Biochemist: What surface does this 91-residue minibinder cover on its target, a VOC domain-containing protein?

Target sequence: MIFVNLPTDDLAAADAFYGALGFTKNEQFSDENASSWVISESITVMVLARNFFATFLVGTDAPHLPGAGGDREVLNALSCESTEEVDQLMSLAAANGGSTYRQANAPFPGMYQGAFADPDGHVWELAWMDPEAMQG

Starting binder: GLRVVYEGLSPETAERLRELARKYRGTFFAILMNNGAAFEDAEELAPPVKRKNARGEPVFVFEYPTEGLTDAQKEIYERFFRQAEEILRRR

The two are predicted to dock like this:
């Protein structure tokens, strides 16, 4: 089980984005500071208002959003069940307030990948691996 | 962790405390998950939590961590409890 904490400047825009991608909001664990988004059985994204995200930081760490000028960036990755799922999520992200970070492509036989950014610039990589290719 | 227990609440007072807790439920969930709490423990973040005292009577329980909080997070919990005490006082 993993909880991915992502800061946001616009919780409503983030909610609209993750909802449009077809993920489930856990309303009972959401409020003005935090939205809980179930990505899969073992993956939850906690989208946190930036000032609340800052309450978890120590020392001189700052709650920067990803962007130019040295912002901290995490590259999250999801496995997809098909090439169609990769294409669908990429398309939904671009249409619903996100952007294309890396166009969908096939870097190797039996692999299909792409990456999108959410409205705050957090990158999600998507990958499908052909089960036959992994058998060797 | 620290545990605060209130007994003898009217249904109206209990509902006001539940409304308050809903405003913090996502906030407390995020703090507890980062404090290493299990998901089941996080679901019992705020009132009303069904518990019984030694006589089998229902009570209203708050449980929260006492270690691993930043000063800013301690302030969040303190603000919650100040608001809860206002609700209990006003009746």
């Amino acid at each position: 089980m993993i909880f991915v904490n992502l800061p946001t400047d616009d919780l409503a825009a983030a909610d609209a984005f993750y909802g449009a991608l077809g993920f489930t909001k856990n309303e009972q664990f959401s409020d003005e500071n935090a939205s809980s988004w179930v990505i899969s059985e073992s993956i939850t994204v906690m989208v946190l208002a930036r000032n609340f995200f800052a309450t978890f930081l120590v020392g001189t760490d700052a709650p920067h959003l990803p962007g130019a000028g040295g912002d901290r960036e995490v590259l999250n990755a999801l496995s997809c069940e098909s090439t169609e799922e990769v294409d669908q999520l990429m398309s939904l992200a671009a249409a619903n307030g996100g952007s294309t970070y890396r166009q969908a492509n096939a870097p190797f036989p039996g692999m299909y990948q792409g990456a999108f950014a959410d409205p705050d610039g957090h990158v999600w990589e998507l990958a499908w691996m052909d089960p036959e290719a992994m058998q060797g | 962790g620290l545990r605060v227990v209130y007994e003898g609440l009217s249904p109206e007072t209990a509902e006001r405390l539940r409304e308050l807790a809903r405003k913090y439920r996502g906030t407390f969930f995020a703090i507890l998950m980062n404090n290493g709490a299990a998901f089941e423990d996080a679901e019992e973040l705020a009132p009303p939590v069904k518990r019984k005292n030694a006589r089998g009577e229902p009570v209203f329980v708050f449980e929260y961590p006492t270690e691993g909080l930043t000063d800013a997070q301690k302030e969040i919990y303190e603000r919650f409890f100040r608001q809860a005490e206002e609700i209990l006082r006003r009746r």

Structural biologist: It covers a phenylalanine-rich patch spanning strands and a helix, along with a neighbouring, largely polar loop. The binder's first helix lies across it, supported by the second and third. Every structure and outcome here is a computed prediction, with no laboratory measurement behind it.

Biochemist: Taking the binder's mutations in order, how does Pro47Asn fare?

Structural biologist: It ranks higher than the start and becomes the incumbent, the best design so far. Neither residue at this loop position steadily touches the target. Elsewhere, binder Asn34 loses its hydrogen bond to target Asn5, and binder Thr70 leaves target Phe56, so the contacts don't explain the gain.

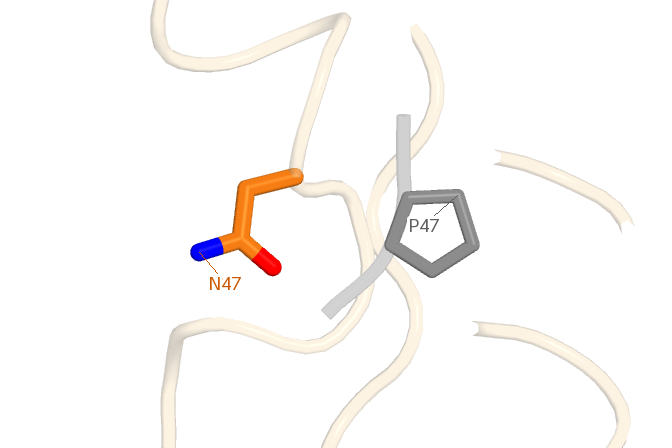
Pro47Asn, with no target residue near enough to draw; close-ups show old side chains in gray, new ones in orange and target residues in blue. Each close-up shows one of several predicted models, with close polar atoms joined by dashes; the description keeps to bonds found in a majority of the models.

Biochemist: What about Phe29Ala/Asn34Ala, in the first helix?

Structural biologist: The mutant ranks about level, so the incumbent stays. The binder's Phe29 rests against target Phe3, Phe29 and Met46, whereas alanine reaches only target Phe29. Binder Met33 now meets that ring too, perhaps compensating. Ala34 touches target Phe56, as the asparagine does.

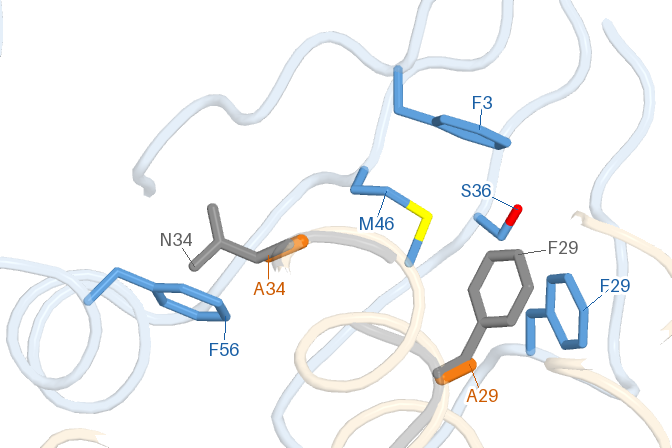
Phe29Ala/Asn34Ala with target Phe3, Phe29, Met46 and Phe56.

Biochemist: And Phe29Met alone?

Structural biologist: That is expected to reduce affinity, and it is dropped. Methionine keeps the contact with target Phe29 but misses Phe3 and Met46. Alanine gives up the same partners without an overall penalty in the double mutant, so I suspect the flexible methionine is harder to accommodate.

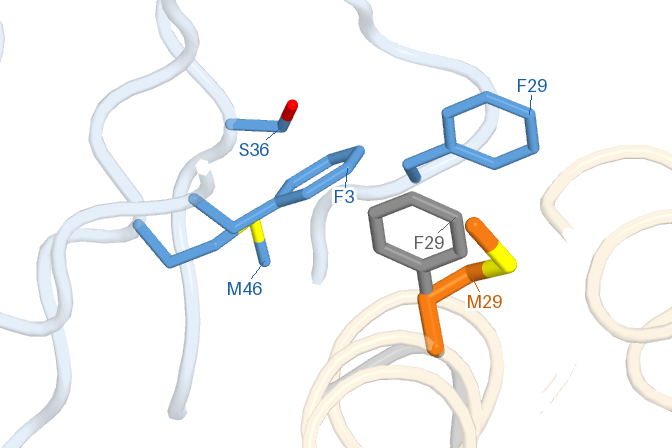
Phe29Met with target Phe3, Phe29 and Met46.

Biochemist: How does Tyr24His/Arg25Ser/Ala46Pro/Ala72Tyr compare?

Structural biologist: It ranks far lower and cannot be placed reliably on the target. The incumbent's Arg25 hydrogen-bonds to the backbone of target Glu27 and Ser30 and lies against Gln28, a span serine probably cannot cover. Proline could also distort the second helix, and tyrosine could crowd target Thr55, where binder Ala72 sits. These effects can't be separated.

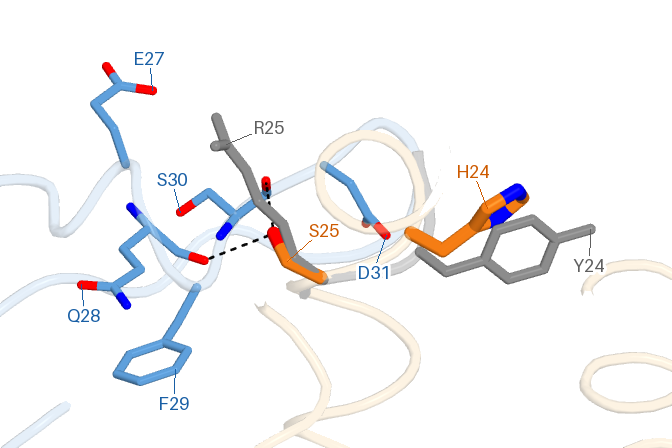
Arg25Ser and Tyr24His beside target Glu27 through Asp31.

Biochemist: What happens with Arg25His/Gly26Asn/Thr27Tyr/Asn34Trp?

Structural biologist: Affinity is expected to be greatly reduced, and no convincing complex emerges. In the incumbent, the backbone of binder residues 25 to 27 hydrogen-bonds to target Asp31. Thr27 also bonds to it through its hydroxyl while touching target Phe52. Bulkier residues may disrupt this snug fit around the carboxylate, though tryptophan beside target Phe56 could contribute.

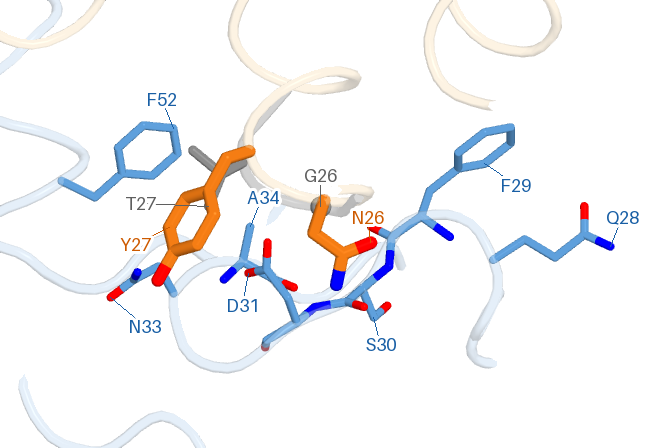
Thr27Tyr and Gly26Asn overlaid on the incumbent's pose, with target Asp31, Asn33 and Phe52.

Biochemist: And Phe29Ala/Met33Leu/Phe39Pro/Glu43Arg?

Structural biologist: This mutant ranks higher, and all four mutations carry forward. Binder Ala29 keeps only target Phe29, and Pro39 only target Phe3, but Leu33 touches both rings where methionine touches just Phe3. In the second helix, Arg43 adds target Gln28 to its contact with target Phe29, which binder Ala42 now joins. Binder Arg25 also gains a salt bridge to target Glu27. Smaller side chains may let the helices settle closer, and arginine may suit the acidic loop better than glutamate, but no single mutation can take the credit.

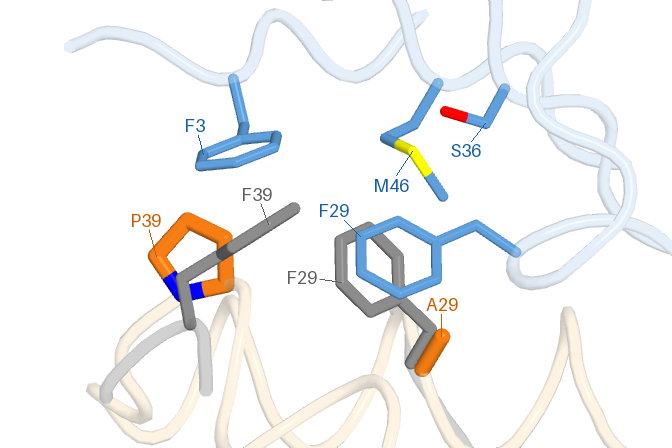
Phe29Ala and Phe39Pro with target Phe3, Phe29 and Met46.

Biochemist: What does Thr70Val/Gln73Lys do?

Structural biologist: It is expected to reduce affinity sharply, and its position on the target is uncertain. Binder Thr70, in a loop, hydrogen-bonds to the backbone of target Thr55, and valine lacks the hydroxyl for that. Lysine also brings a charge to where the third helix's Gln73 rests on Thr55. Either could be responsible.

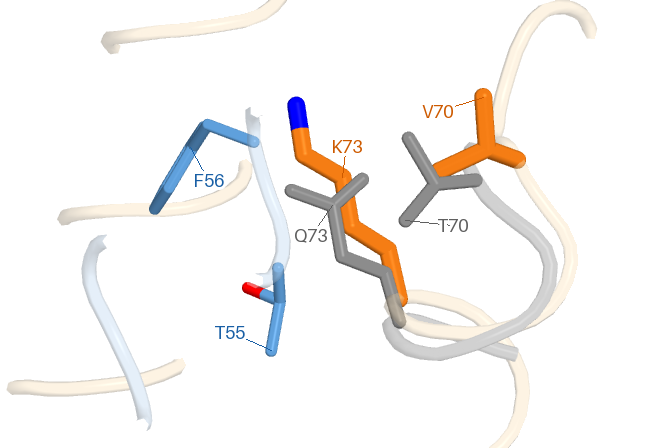
Thr70Val/Gln73Lys overlaid on the incumbent's pose, with target Thr55 and Phe56.

Biochemist: Where does Ala30Gln/Ala42Ser rank?

Structural biologist: Far lower than the incumbent. Binder Ala30 touches target Phe52, while glutamine also reaches Met46, Leu48 and Phe56, probably burying a polar amide among greasy side chains. Ser42 still meets target Phe29. Binder Thr27 gains a hydrogen bond to target Asn33, but Arg25 loses its salt bridge to target Glu27 and its backbone bond to Asp31. Touching more residues needn't mean fitting better.

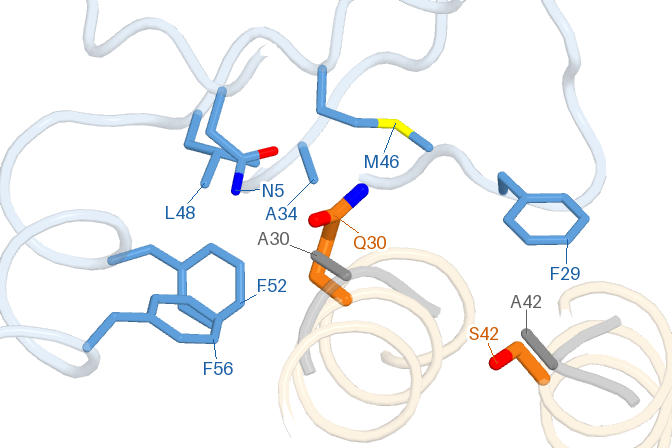
Ala30Gln/Ala42Ser with target Phe29, Met46, Leu48, Phe52 and Phe56.

Biochemist: How about Gly26Lys?

Structural biologist: This single mutation ranks far lower, leaving no dependable binding arrangement. Binder Gly26 bonds to target Asp31 through its backbone. Lysine has the same backbone groups, so the likely trouble is a lack of room for its side chain against the target loop.

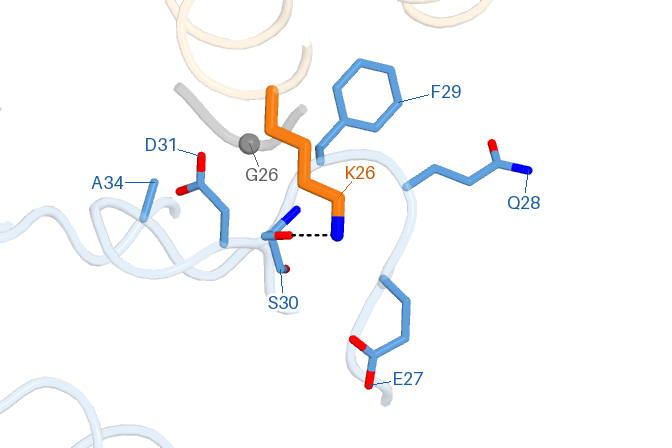
Gly26Lys beside target Glu27 through Asp31 and Ala34.

Biochemist: What comes of Ala29Phe/Leu33Met/Ala37Leu/Arg43Ala?

Structural biologist: Together they are expected to reduce affinity greatly. The restored phenylalanine reaches target Met46, but Met33 loses target Phe29 and Ala43 loses target Gln28. Loop position 37 makes no steady contact either way. Binder Ala42 also leaves target Phe29, and Arg25 again loses its salt bridge and backbone bond. Added bulk may be propping the interface open.

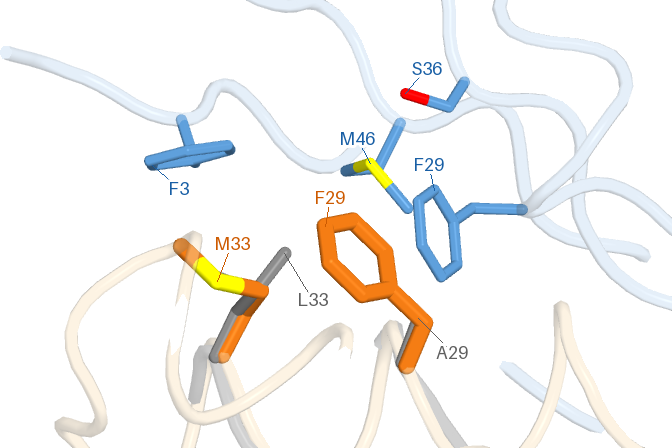
Ala29Phe and Leu33Met with target Phe3, Phe29 and Met46.

Biochemist: And the charge reversal Lys23Glu?

Structural biologist: Expected affinity is essentially unchanged, so the incumbent stands. Either residue only grazes target Asp31, which may be why charge matters little here. Binder Ala42 loses touch with target Phe29 at no evident cost.

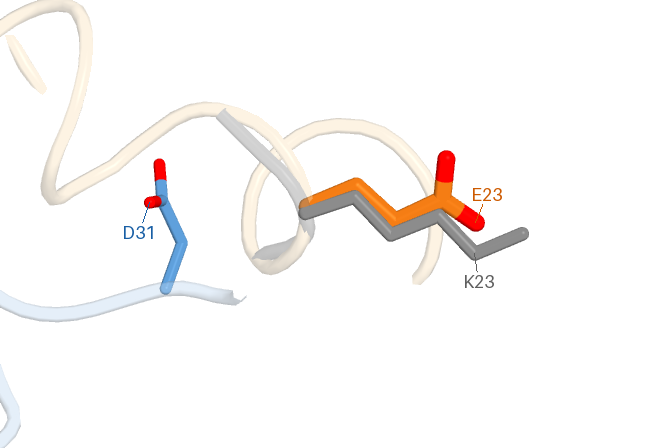
Lys23Glu with target Asp31.

Biochemist: How does Gly26Thr/Leu33Tyr/Ala42Asn/Thr70Tyr fare?

Structural biologist: It ranks much lower, with no trustworthy placement. Replacing the glycine beside target Asp31 might be enough, judging by Gly26Lys. But this mutant also puts larger, more polar groups where the binder meets target Phe3 and Phe29, and removes the threonine that bonds to target Thr55.

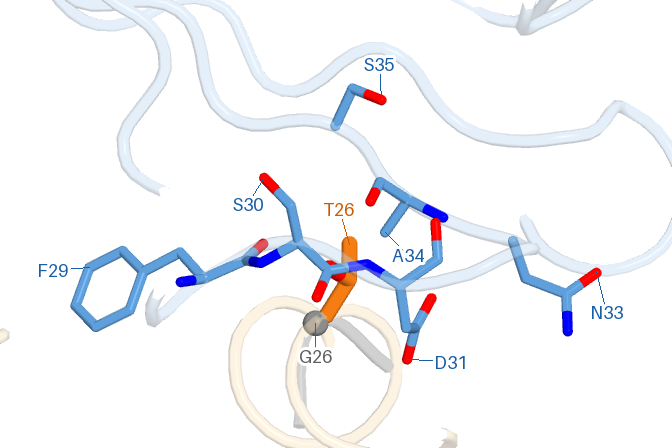
Gly26Thr overlaid on the incumbent's pose, with target Phe29, Ser30, Asp31 and Asn33.

Biochemist: What about Arg22Ile/Arg25Met/Ile31Trp/Ala42Met?

Structural biologist: A large reduction in affinity is expected, and the complex is too uncertain to read. Binder Arg22 only brushes the target loop, but Arg25 makes side-chain hydrogen bonds and a salt bridge there that methionine cannot reproduce. Tryptophan may also overfill Ile31's place against target Phe52 and Phe56, as may Met42 against target Phe29.

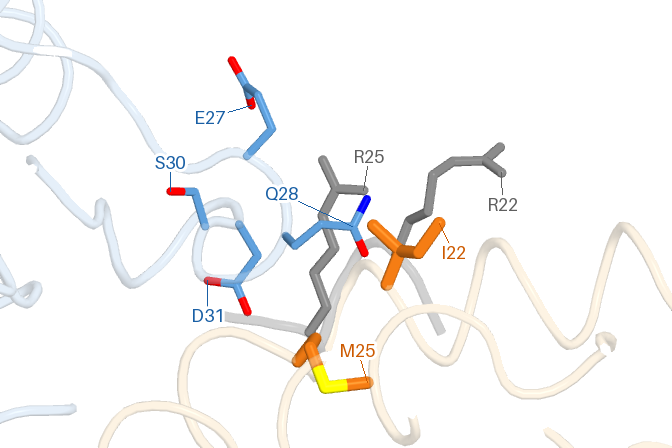
Arg25Met and Arg22Ile overlaid on the incumbent's pose, with target Glu27, Gln28, Ser30 and Asp31.

Biochemist: And Asn34Phe?

Structural biologist: It ranks about the same and isn't kept. Phenylalanine lies against target Phe56, just as asparagine and alanine do, so an aromatic partner seems to offer nothing extra here.

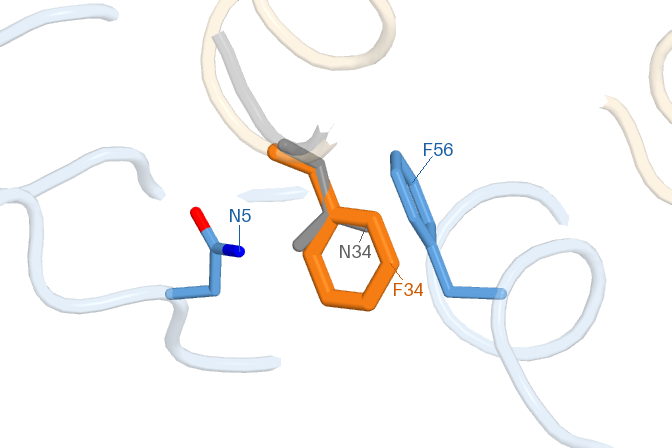
Asn34Phe with target Asn5 and Phe56.

Biochemist: What does Pro58Tyr/Arg79Glu do?

Structural biologist: The pair is expected to enhance affinity, making this mutant the incumbent. Position 58 lies in the binder's third strand and 79 in its third helix, and neither steadily touches the target before or after. Tyrosine generally suits a strand better than proline, so the fold may benefit, but the contacts offer no explanation.

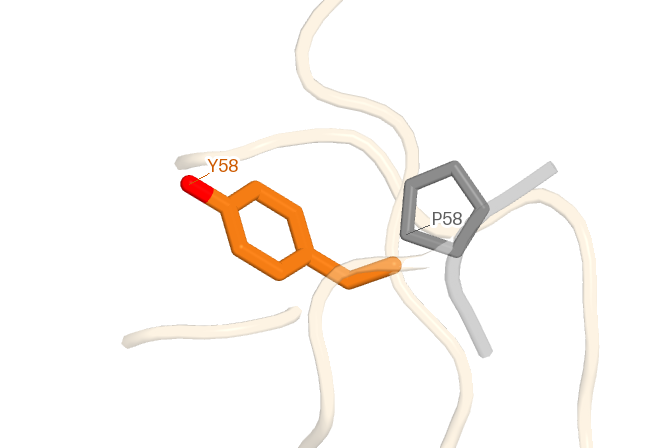
Pro58Tyr, with no target residue near enough to draw.

Biochemist: How does Arg22Tyr/Lys23Asn/Ile31Val/Ile76Leu compare?

Structural biologist: It ranks far lower. Binder Val31 still meets target Phe52 and Phe56, Leu76 still meets Phe52, and Asn23 still grazes target Asp31. However, Tyr22 loses arginine's light touch on the target loop, and binder Arg25 loses its backbone bond to Asp31. The first helix may sit differently, though which mutation is responsible is unclear.

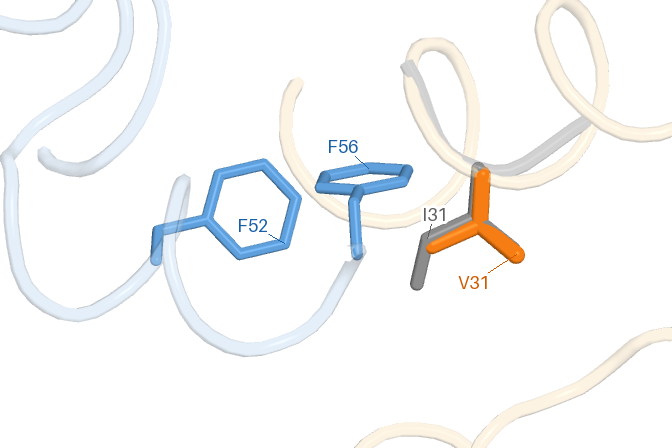
Ile31Val with target Phe52 and Phe56.

Biochemist: Which design is best overall?

Structural biologist: The one carrying Phe29Ala/Met33Leu/Phe39Pro/Glu43Arg/Pro47Asn/Pro58Tyr/Arg79Glu. It ranks far higher than the start, and its interface is confidently predicted.

Final binder: GLRVVYEGLSPETAERLRELARKYRGTFAAILLNNGAAPEDARELANPVKRKNARGEYVFVFEYPTEGLTDAQKEIYEEFFRQAEEILRRR

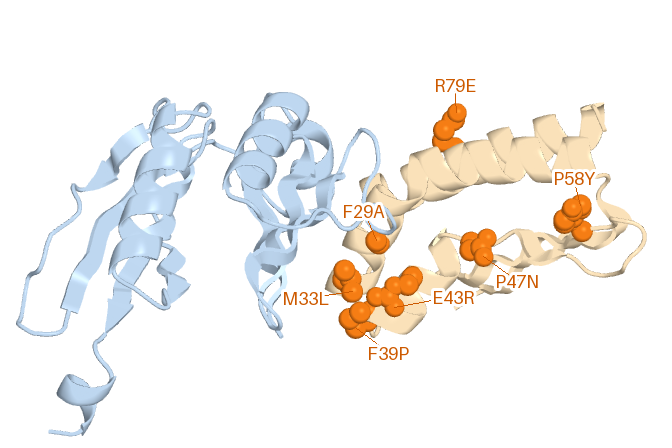
The final complex, with the target in pale blue, the binder in pale orange and side chains that differ from the start as orange spheres.

Biochemist: So what does this target want from a binder?

Structural biologist: The predictions favor a close polar fit beside compact hydrophobic packing. Binder Arg25, Gly26 and Thr27 hold target Asp31 through their backbone, with the arginine also pairing with target Glu27. Binder Ala29, Leu33, Pro39, Ala42 and Arg43 work as a set over target Phe3 and Phe29. Binder Ala30, Ile31 and Ile76 offer nonpolar surfaces to target Phe52, with Ile31 reaching Phe56. Binder Thr70 supplies a hydroxyl to the backbone of target Thr55, against which Ala72 and Gln73 rest.

Binder positions 23 and 34 look tolerant, and changes away from the interface can help. The predictions argue most directly against lysine at 26 and methionine at 29. From combined mutations, they also suggest avoiding a long polar residue at 30, replacement of Arg25 or Thr70, and anything that loosens the backbone's hold on target Asp31.